# A minibinder against a bacterial RNA-binding protein

Target sequence: MSGLTHLIIDGSNILHAWPELRALLKRDRDAARARLIDRLAPIHDLEAIRLTLVFDGRGPELVVEHPVGPASFSIIYTPAGTTADDVIEQLVARSATPATCLVATDDQAERSTIEAAGAAWCSARELEARSATASQRQTANTARLNRQTAKTWRTPPPC

Starting minibinder: QSEEEEEIDRFARRFIAALDNGDEEAAFEILRRFANSPLWTRFLRRILRMFDQRGEPSPEDVLFDIILALIVARAAR

Co-folded model of the target and the binder:
């Protein structure tokens, strides 16, 4: 996607779409959410874009967390009475450049709303492939760096 | 058009000044003025350009924070 600045992910949709996550979701919702965050981190690290992952409802207030660290990778938990779809629509509709937003979802109604607001969407399967590609590139980069640093890791402890 | 451009410029400068002074309430009232206006996109782009010229915070972070503030205000109703 040329000119992409913001990848927005309907978390509940992806949790039910990826086979690994769907299976885990049946047993432990928090673990499934944490696994999704882990699988998305390579995309954020390698593509230099804002990444926003939206999950439905944790309590009376909207919560934003950055468990990976950077402010540009945000996890939003919607408040009661507000759905992930609502938050995603606002992120797109209020954007100065909706055409540079990409929303990952298999939900047809959400896709129609996103397109009407001027943004693009990708399928859950396309997101999974993007994640796998990014993860493989990150693993290759780490192996290269570890080979380079192995020669220097005998530095004595600081006094 | 000229009048609209002057209005946008005036309120964009006031918004930046309010943020610089830590006056979050004044800054948000300016956002509210434009949030449902046909001038919203032009107003937003003017603000983001001003932040881009300043270098910090990034326009993308400013945009995200503005949108979150509007979402929170809507949910609080």
């Amino acid at each position: 996607m040329s000119g992409l600045t913001h990848l927005i992910i309907d978390g509940s949709n992806i949790l039910h779409a990826w086979p690994e996550l769907r299976a885990l979701l049946k047993r432990d919702r928090d673990a499934a959410r944490a696994r999704l965050i882990d699988r998305l981190a390579p995309i954020h690290d390698l593509e230099a874009i804002r990444l926003t992952l939206v999950f439905d409802g944790r309590g009376p207030e909207l919560v934003v967390e950055h468990p990976v660290g950077p402010a540009s990778f945000s996890i939003i938990y919607t408040p009661a009475g507000t759905t992930a779809d609502d938050v995603i629509e606002q992120l797109v509709a209020r954007s100065a450049t909706p055409a540079t937003c990409l929303v990952a979802t298999d939900d047809q109604a959400e896709r129609s709303t996103i397109e009407a607001a001027g943004a693009a969407w990708c399928s859950a399967r396309e997101l999974e492939a993007r994640s796998a590609t990014a993860s493989q590139r990150q693993t290759a980069n780490t192996a290269r760096l570890n080979r380079q640093t192995a020669k220097t890791w005998r530095t004595p402890p600081p006094c | 058009q000229s009048e609209e451009e002057e209005e946008i410029d005036r309120f964009a400068r006031r918004f930046i000044a309010a943020l610089d002074n830590g006056d979050e309430e004044a800054a948000f009232e300016i956002l509210r003025r434009f949030a449902n206006s046909p001038l919203w996109t032009r107003f937003l782009r003017r603000i983001l350009r001003m932040f881009d010229q300043r270098g910090e915070p990034s326009p993308e972070d400013v945009l995200f924070d503005i949108i979150l503030a509007l979402i929170v205000a809507r949910a609080a109703r």

The site on this bacterial RNA-binding protein comprised a helix carrying Val87, Gln90, Leu91 and Arg94, the following loop with Ala96 and Thr97, and strands bearing His6, Arg50, Thr52, Val64, Ser74 and Ile76. The binder engaged it mainly through helices 3 and 4. All structures and outcomes were computed, not measured. Each step edited the incumbent, the best design up to that point.

## The Ala96 loop and Leu62

Step 1 combined Leu44Met, Leu48Tyr and Leu68Val. Binder Leu44 had rested on target Ala96, Leu48 had grazed it, and Leu68 had contacted target Val64. The variant ranked higher and became the incumbent. Tyr48 took over the packing against Ala96 as Met44 receded, and Val68 met target Leu62. The tyrosine ring may have covered the loop better, although no edit was isolated.

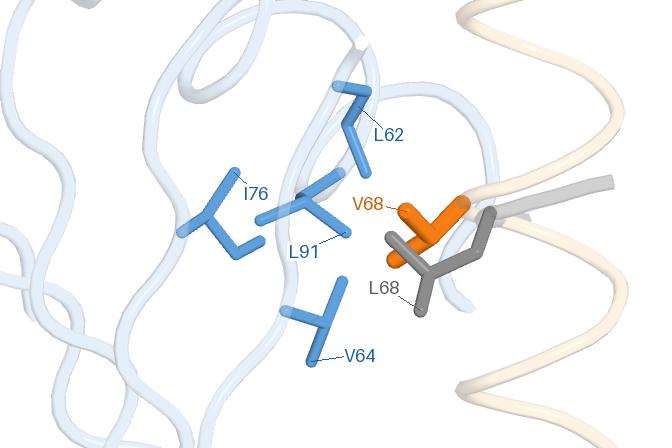
Leu68Val near target Leu62 and Val64, with the old side chain gray, the new one orange and target residues blue. Each close-up shows one of several predicted models, with close polar atoms joined by dashes; the text counts only contacts that most of the models share.

Step 2 made Arg45Gln, Tyr48Glu and Glu60Asp. Tyr48 had lain against target Ala96, while Arg45 and Glu60 had only brushed target Ala96 and Arg50, respectively. The ranking was essentially unchanged, so the incumbent stayed. Glu48 made little contact, but Met44 returned to Ala96, possibly compensating.

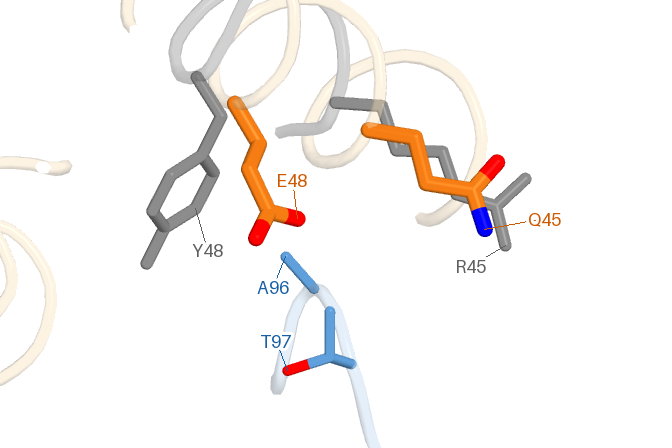
Tyr48Glu and Arg45Gln beside target Ala96 and Thr97.

Step 3 paired Glu60Phe, at the fringe of target Arg50, with Val68Ile, where valine had contacted target Leu62. The variant ranked far lower and was dropped. It could not be placed reliably on the target, so whether either larger side chain caused crowding remained unknown.

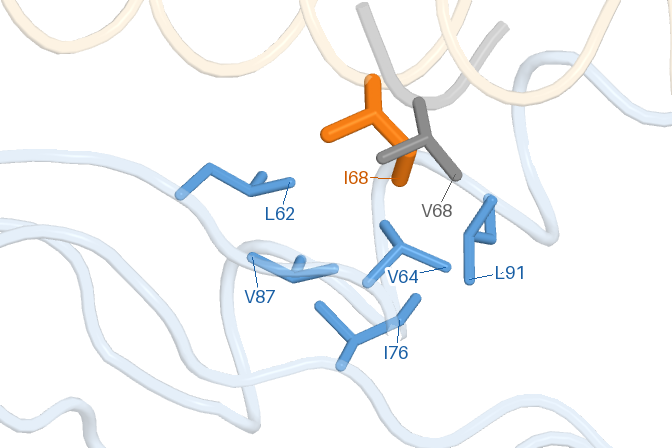
Val68Ile among target Leu62, Val64, Ile76, Val87 and Leu91.

## Around Arg50 and Arg94

Step 4 introduced Glu60His and Arg74Ile. Glu60 had skimmed target Arg50. Binder Arg74 had touched and hydrogen-bonded to target Gln90, while lying near the like-charged target Arg94. The pair was computed to be unfavorable and was not kept. His60 remained peripheral, Ile74 lost the hydrogen bond, and binder Ile67 left Arg94. Removing an acid near Arg50 or a polar group near Gln90 may have contributed.

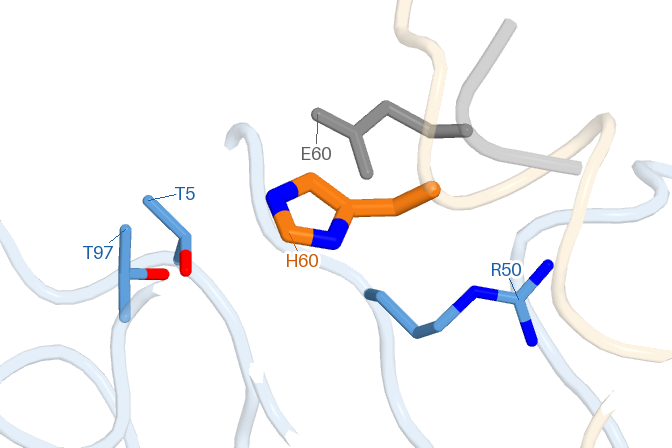
Glu60His near target Thr5, Arg50 and Thr97.

Step 5 combined Arg45Gln, at the edge of target Ala96, with Arg74Gln, again replacing the partner of target Gln90. The result was level with the incumbent, which was retained. The Gln90 hydrogen bond and the Ile67 contact with Arg94 disappeared here too, so those losses alone probably did not explain step 4.

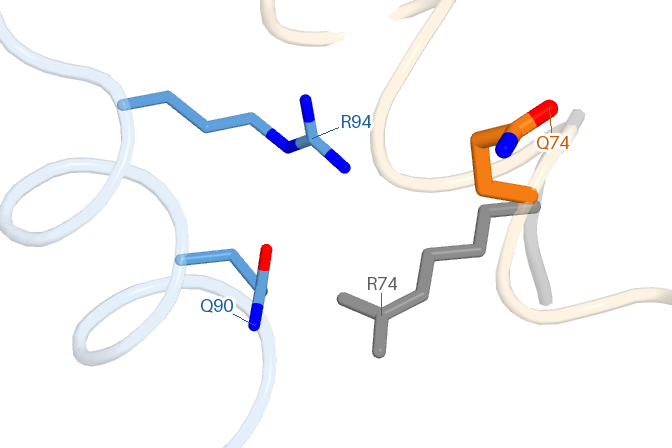
Arg74Gln beside target Gln90 and Arg94.

Step 6 made Ala35Asp and Asp61Met. The backbone of Ala35 had hydrogen-bonded to target Arg94, and Asp61 had formed a salt bridge with target Arg50 while touching Ala71. Predicted binding was much weaker, and both edits were discarded. Asp35 gained a salt bridge to Arg94, but Met61 kept only Ala71, and binder Phe64 and Ile71 lost packing. The new charge pair apparently could not offset these losses.

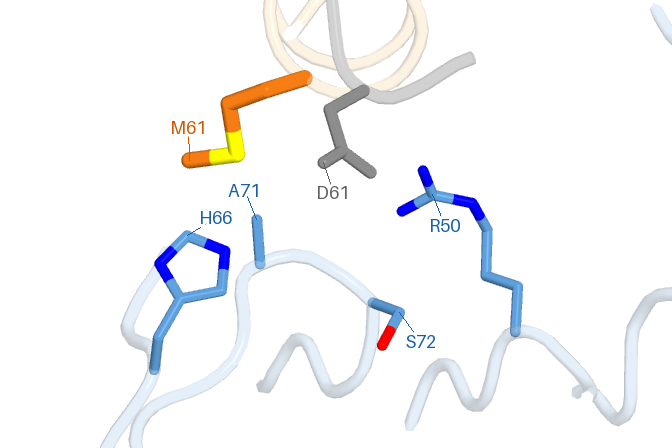
Asp61Met near target Arg50, Ala71 and Ser72.

Step 7 replaced the same partner of target Arg50 with a single edit, Asp61Trp. It ranked far lower and was rejected. No dependable binding mode emerged. Tryptophan both removed the negative charge and added bulk, and either could have disrupted the interface.

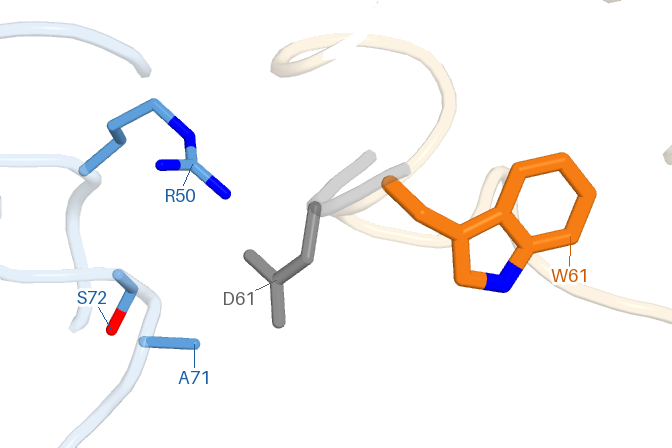
Asp61Trp laid onto the earlier pose, with target Arg50, Ala71 and Ser72.

## The strand face and its borders

Step 8 combined Glu60Tyr, on the margin of target Arg50, with Phe64Gln. Phe64 had nestled among target His6, Arg50, Thr52, Ser74 and Leu91. The variant ranked far below the incumbent and was set aside. Its position on the target was uncertain. Losing the central ring was a plausible cause, though Tyr60 could also have contributed.

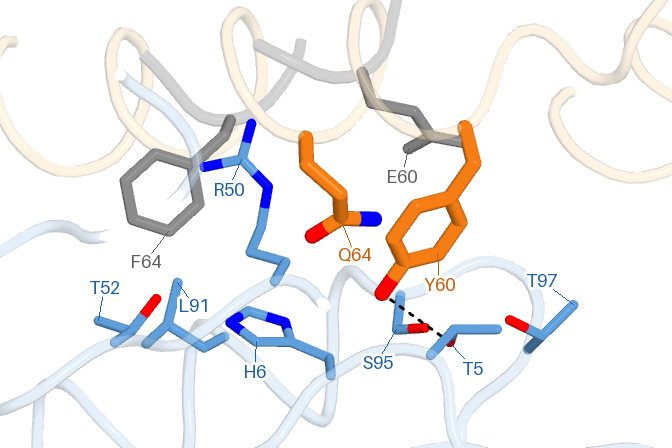
Phe64Gln and Glu60Tyr near target His6, Arg50, Thr52 and Leu91.

Step 9 made Glu24Asp, at a position without persistent target contact, and Val72Ala, where valine had leaned on target Leu62. This design was predicted to bind much more tightly and became the incumbent. Ala72 and Val68 drew back from Leu62, while binder Phe64, Ile67 and Leu70 gained packing against target Ile76, Leu91 and Arg94, respectively. The smaller residue may have let helix 4 seat better, but an indirect effect of Asp24 could not be excluded.

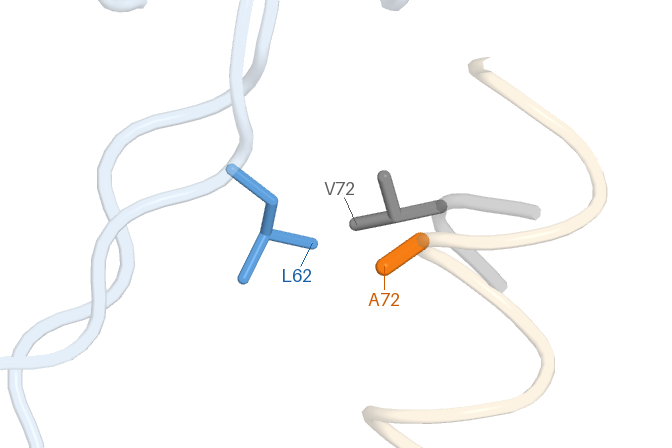
Val72Ala beside target Leu62.

## The target helix and the loop beyond it

Step 10 combined Ile16Val, Arg45Gln and Ile67Ala. Ile16 had made no lasting target contact, Arg45 now donated a hydrogen bond to the target Ala96 backbone, and Ile67 lay against target Leu91 and Arg94. The set was computed to be strongly unfavorable and was dropped. Gln45 lost its contact, Ala67 reached only Arg94, and the hydrogen bonds from binder Ala35 and Trp40 to Arg94 vanished. Because Arg45Gln had appeared in neutral variants, lost hydrophobic bulk at 67 was a reasonable suspect, though not an isolated one.

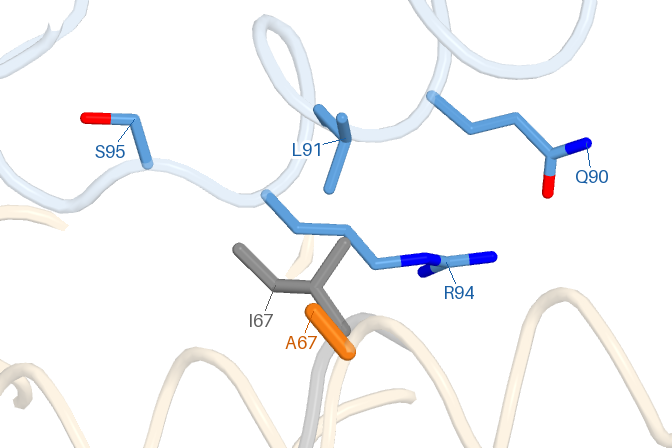
Ile67Ala facing target Gln90, Leu91 and Arg94.

Step 11 made Ser58Tyr in a binder loop, where serine had no consistent contact with the target. The variant ranked higher and became the incumbent. Tyr58 only grazed target Ala96, but binder Tyr48 settled against Ala96 and Thr97, and Ala72 against Leu62. The Arg45 hydrogen bond and the newly gained contacts with Ile76 and Leu91 were lost. The benefit was probably indirect, perhaps through support for Tyr48.

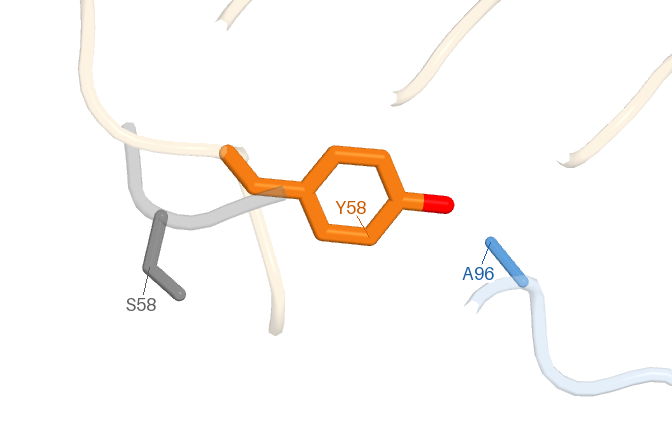
Ser58Tyr near target Ala96, with the old binder laid onto the new pose.

Step 12 made Arg45Val, Glu60Ser and Arg74Asn. Arg45 had brushed target Ala96, Glu60 had brushed Thr5 and Arg50, and Arg74 had sat near the like charge of Arg94. The ranking hardly moved, and the incumbent stood. All the replacements made only marginal contact, suggesting that these positions contributed little in this design.

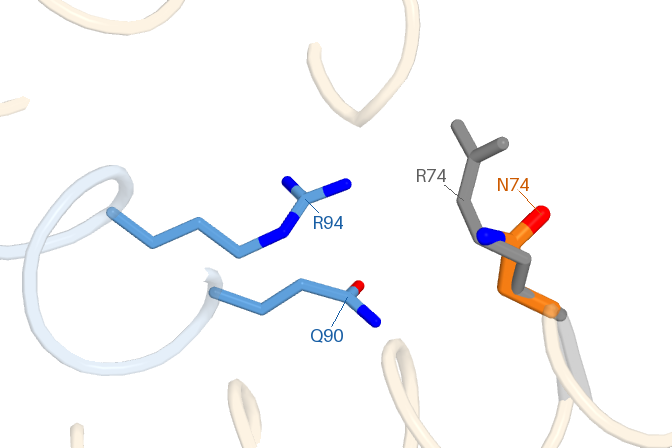
Arg74Asn beside target Gln90 and Arg94.

Step 13 tested Met44Gln, where methionine had rested on target Ala96. The edit was predicted to weaken binding greatly and was rejected. Gln44 still met Ala96, but binder Tyr48 lost its packing and Ala35 its hydrogen bond to Arg94. A hydrophobic residue here probably helped hold the neighboring contacts in place, which a polar amide of similar size did not.

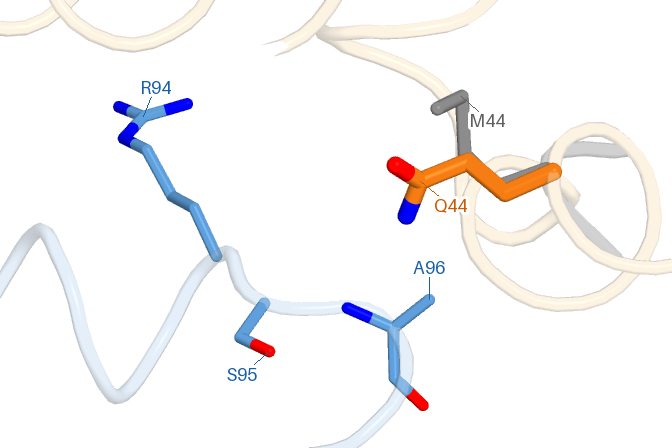
Met44Gln near target Arg94, Ser95 and Ala96, with the old binder laid onto the new pose.

## Along binder helix 4

Step 14 paired Glu4Asp, at a position with no regular target contact, with Ala75Leu, where alanine had just reached target Pro79 and Thr82. The pair was computed to be neutral and was not adopted. Leu75 made fuller contact with both residues, but extra packing at this edge seemed to add little.

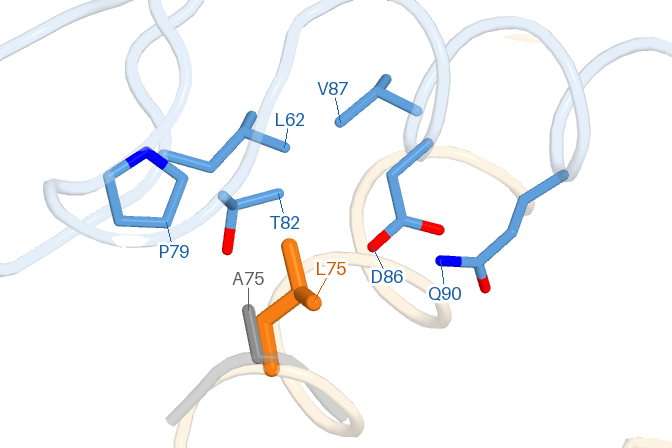
Ala75Leu near target Pro79 and Thr82.

Step 15 made Phe64Glu alone, replacing the ring held among target His6, Arg50, Thr52, Ser74 and Leu91. The variant ranked lower and was discarded. Glu64 formed a salt bridge with Arg50 and a hydrogen bond to Thr52, but gave up His6, Ser74 and Leu91, and binder Tyr48 left Ala96. The polar bonds apparently did not repay the lost aromatic packing and the cost of shielding a charge from water.

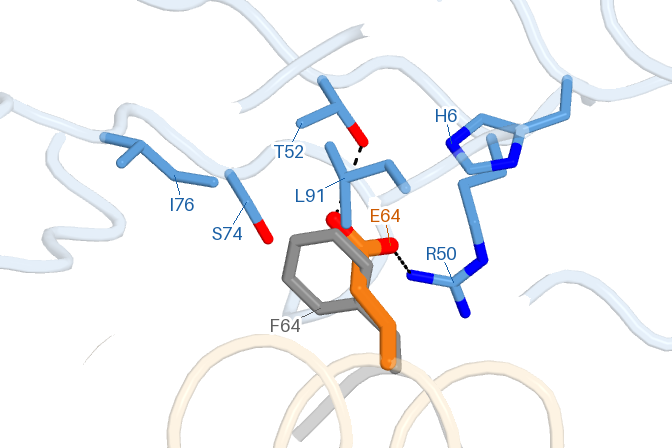
Phe64Glu among target His6, Arg50, Thr52, Ser74 and Leu91.

Step 16 combined Tyr58Phe, at the edge of target Ala96, with Asp61Arg. Asp61 had paired with target Arg50 and touched Ala71 and Ser72. The design ranked far lower and was not kept. No reliable complex was predicted. Repulsion between Arg61 and Arg50 was the likelier cause, consistent with the decline whenever Asp61 was replaced.

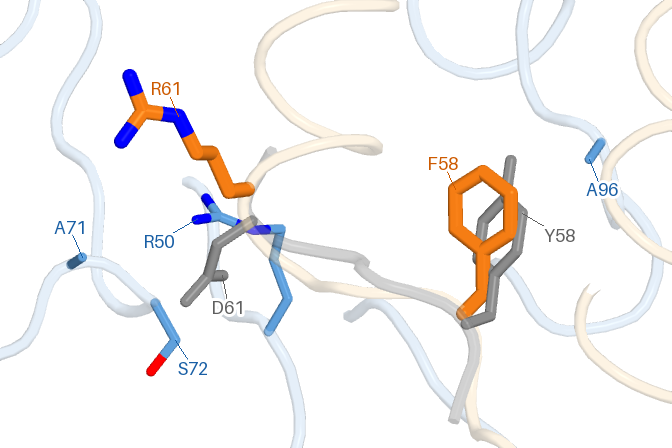
Asp61Arg and Tyr58Phe laid onto the earlier pose, with target Arg50, Ala71, Ser72 and Ala96.

Step 17 made Tyr58Trp, Phe64Trp and Arg74Leu. Tyr58 had grazed target Ala96, Phe64 had filled the patch between Arg50 and Leu91, and Arg74 had neighbored Arg94. The variant was predicted to bind far more weakly and was rejected. Trp58 covered Ala96 as Tyr48 withdrew, and Leu74 remained peripheral. Trp64 hydrogen-bonded to target His6 and reached Ser95 and Cys101, but left Thr52 and Ser74. The larger rings may have shifted the fit, although the contacts did not clearly explain so large a drop.

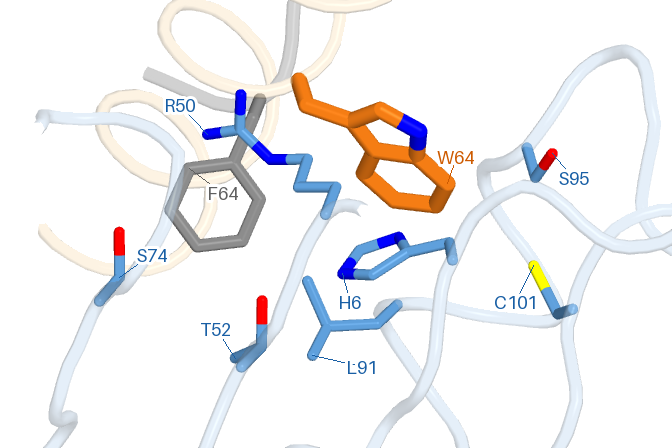
Phe64Trp among target His6, Arg50, Thr52, Leu91, Ser95 and Cys101.

## The final design and the target's preferences

The best design was that of step 11, carrying Glu24Asp, Leu44Met, Leu48Tyr, Ser58Tyr, Leu68Val and Val72Ala. It ranked far higher than the start, and its interface was predicted with confidence.

Final sequence: QSEEEEEIDRFARRFIAALDNGDDEAAFEILRRFANSPLWTRFMRRIYRMFDQRGEPYPEDVLFDIIVALIAARAAR

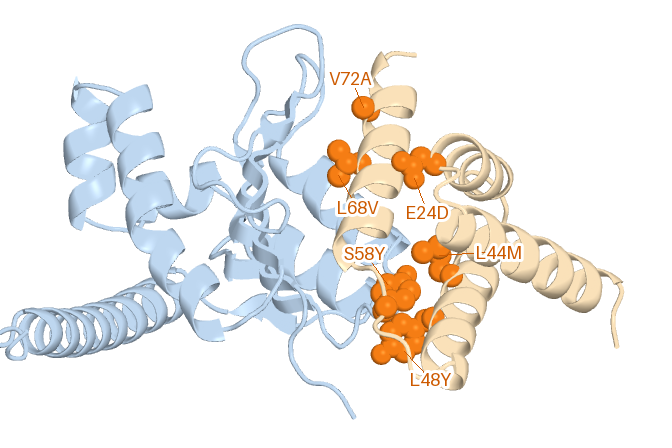
The final complex, with the target pale blue, the binder pale orange and side chains that differ from the start as orange spheres.

The predictions favored aspartate at binder position 61, paired with target Arg50, and phenylalanine at 64, spanning the strands and Leu91. Along the target helix, the best design kept hydrophobic Ile67 and Ile71, with Ala35 and Trp40 hydrogen-bonding to Arg94. At the Ala96 loop, the predictions favored a hydrophobic residue at 44 and tyrosine at 58, with Tyr48 a useful but apparently replaceable contact. Small alanine at 72, facing Leu62, accompanied the largest gain.

Positions 45, 60, 74 and 75 tolerated some change, although aromatic residues at 60 and large aliphatic residues at 74 appeared only in lower-ranked combinations. The predictions argued against replacing Asp61 or Phe64, making position 44 polar and, less certainly, shrinking Ile67. New salt bridges or hydrogen bonds did not rescue variants that lost the central packing.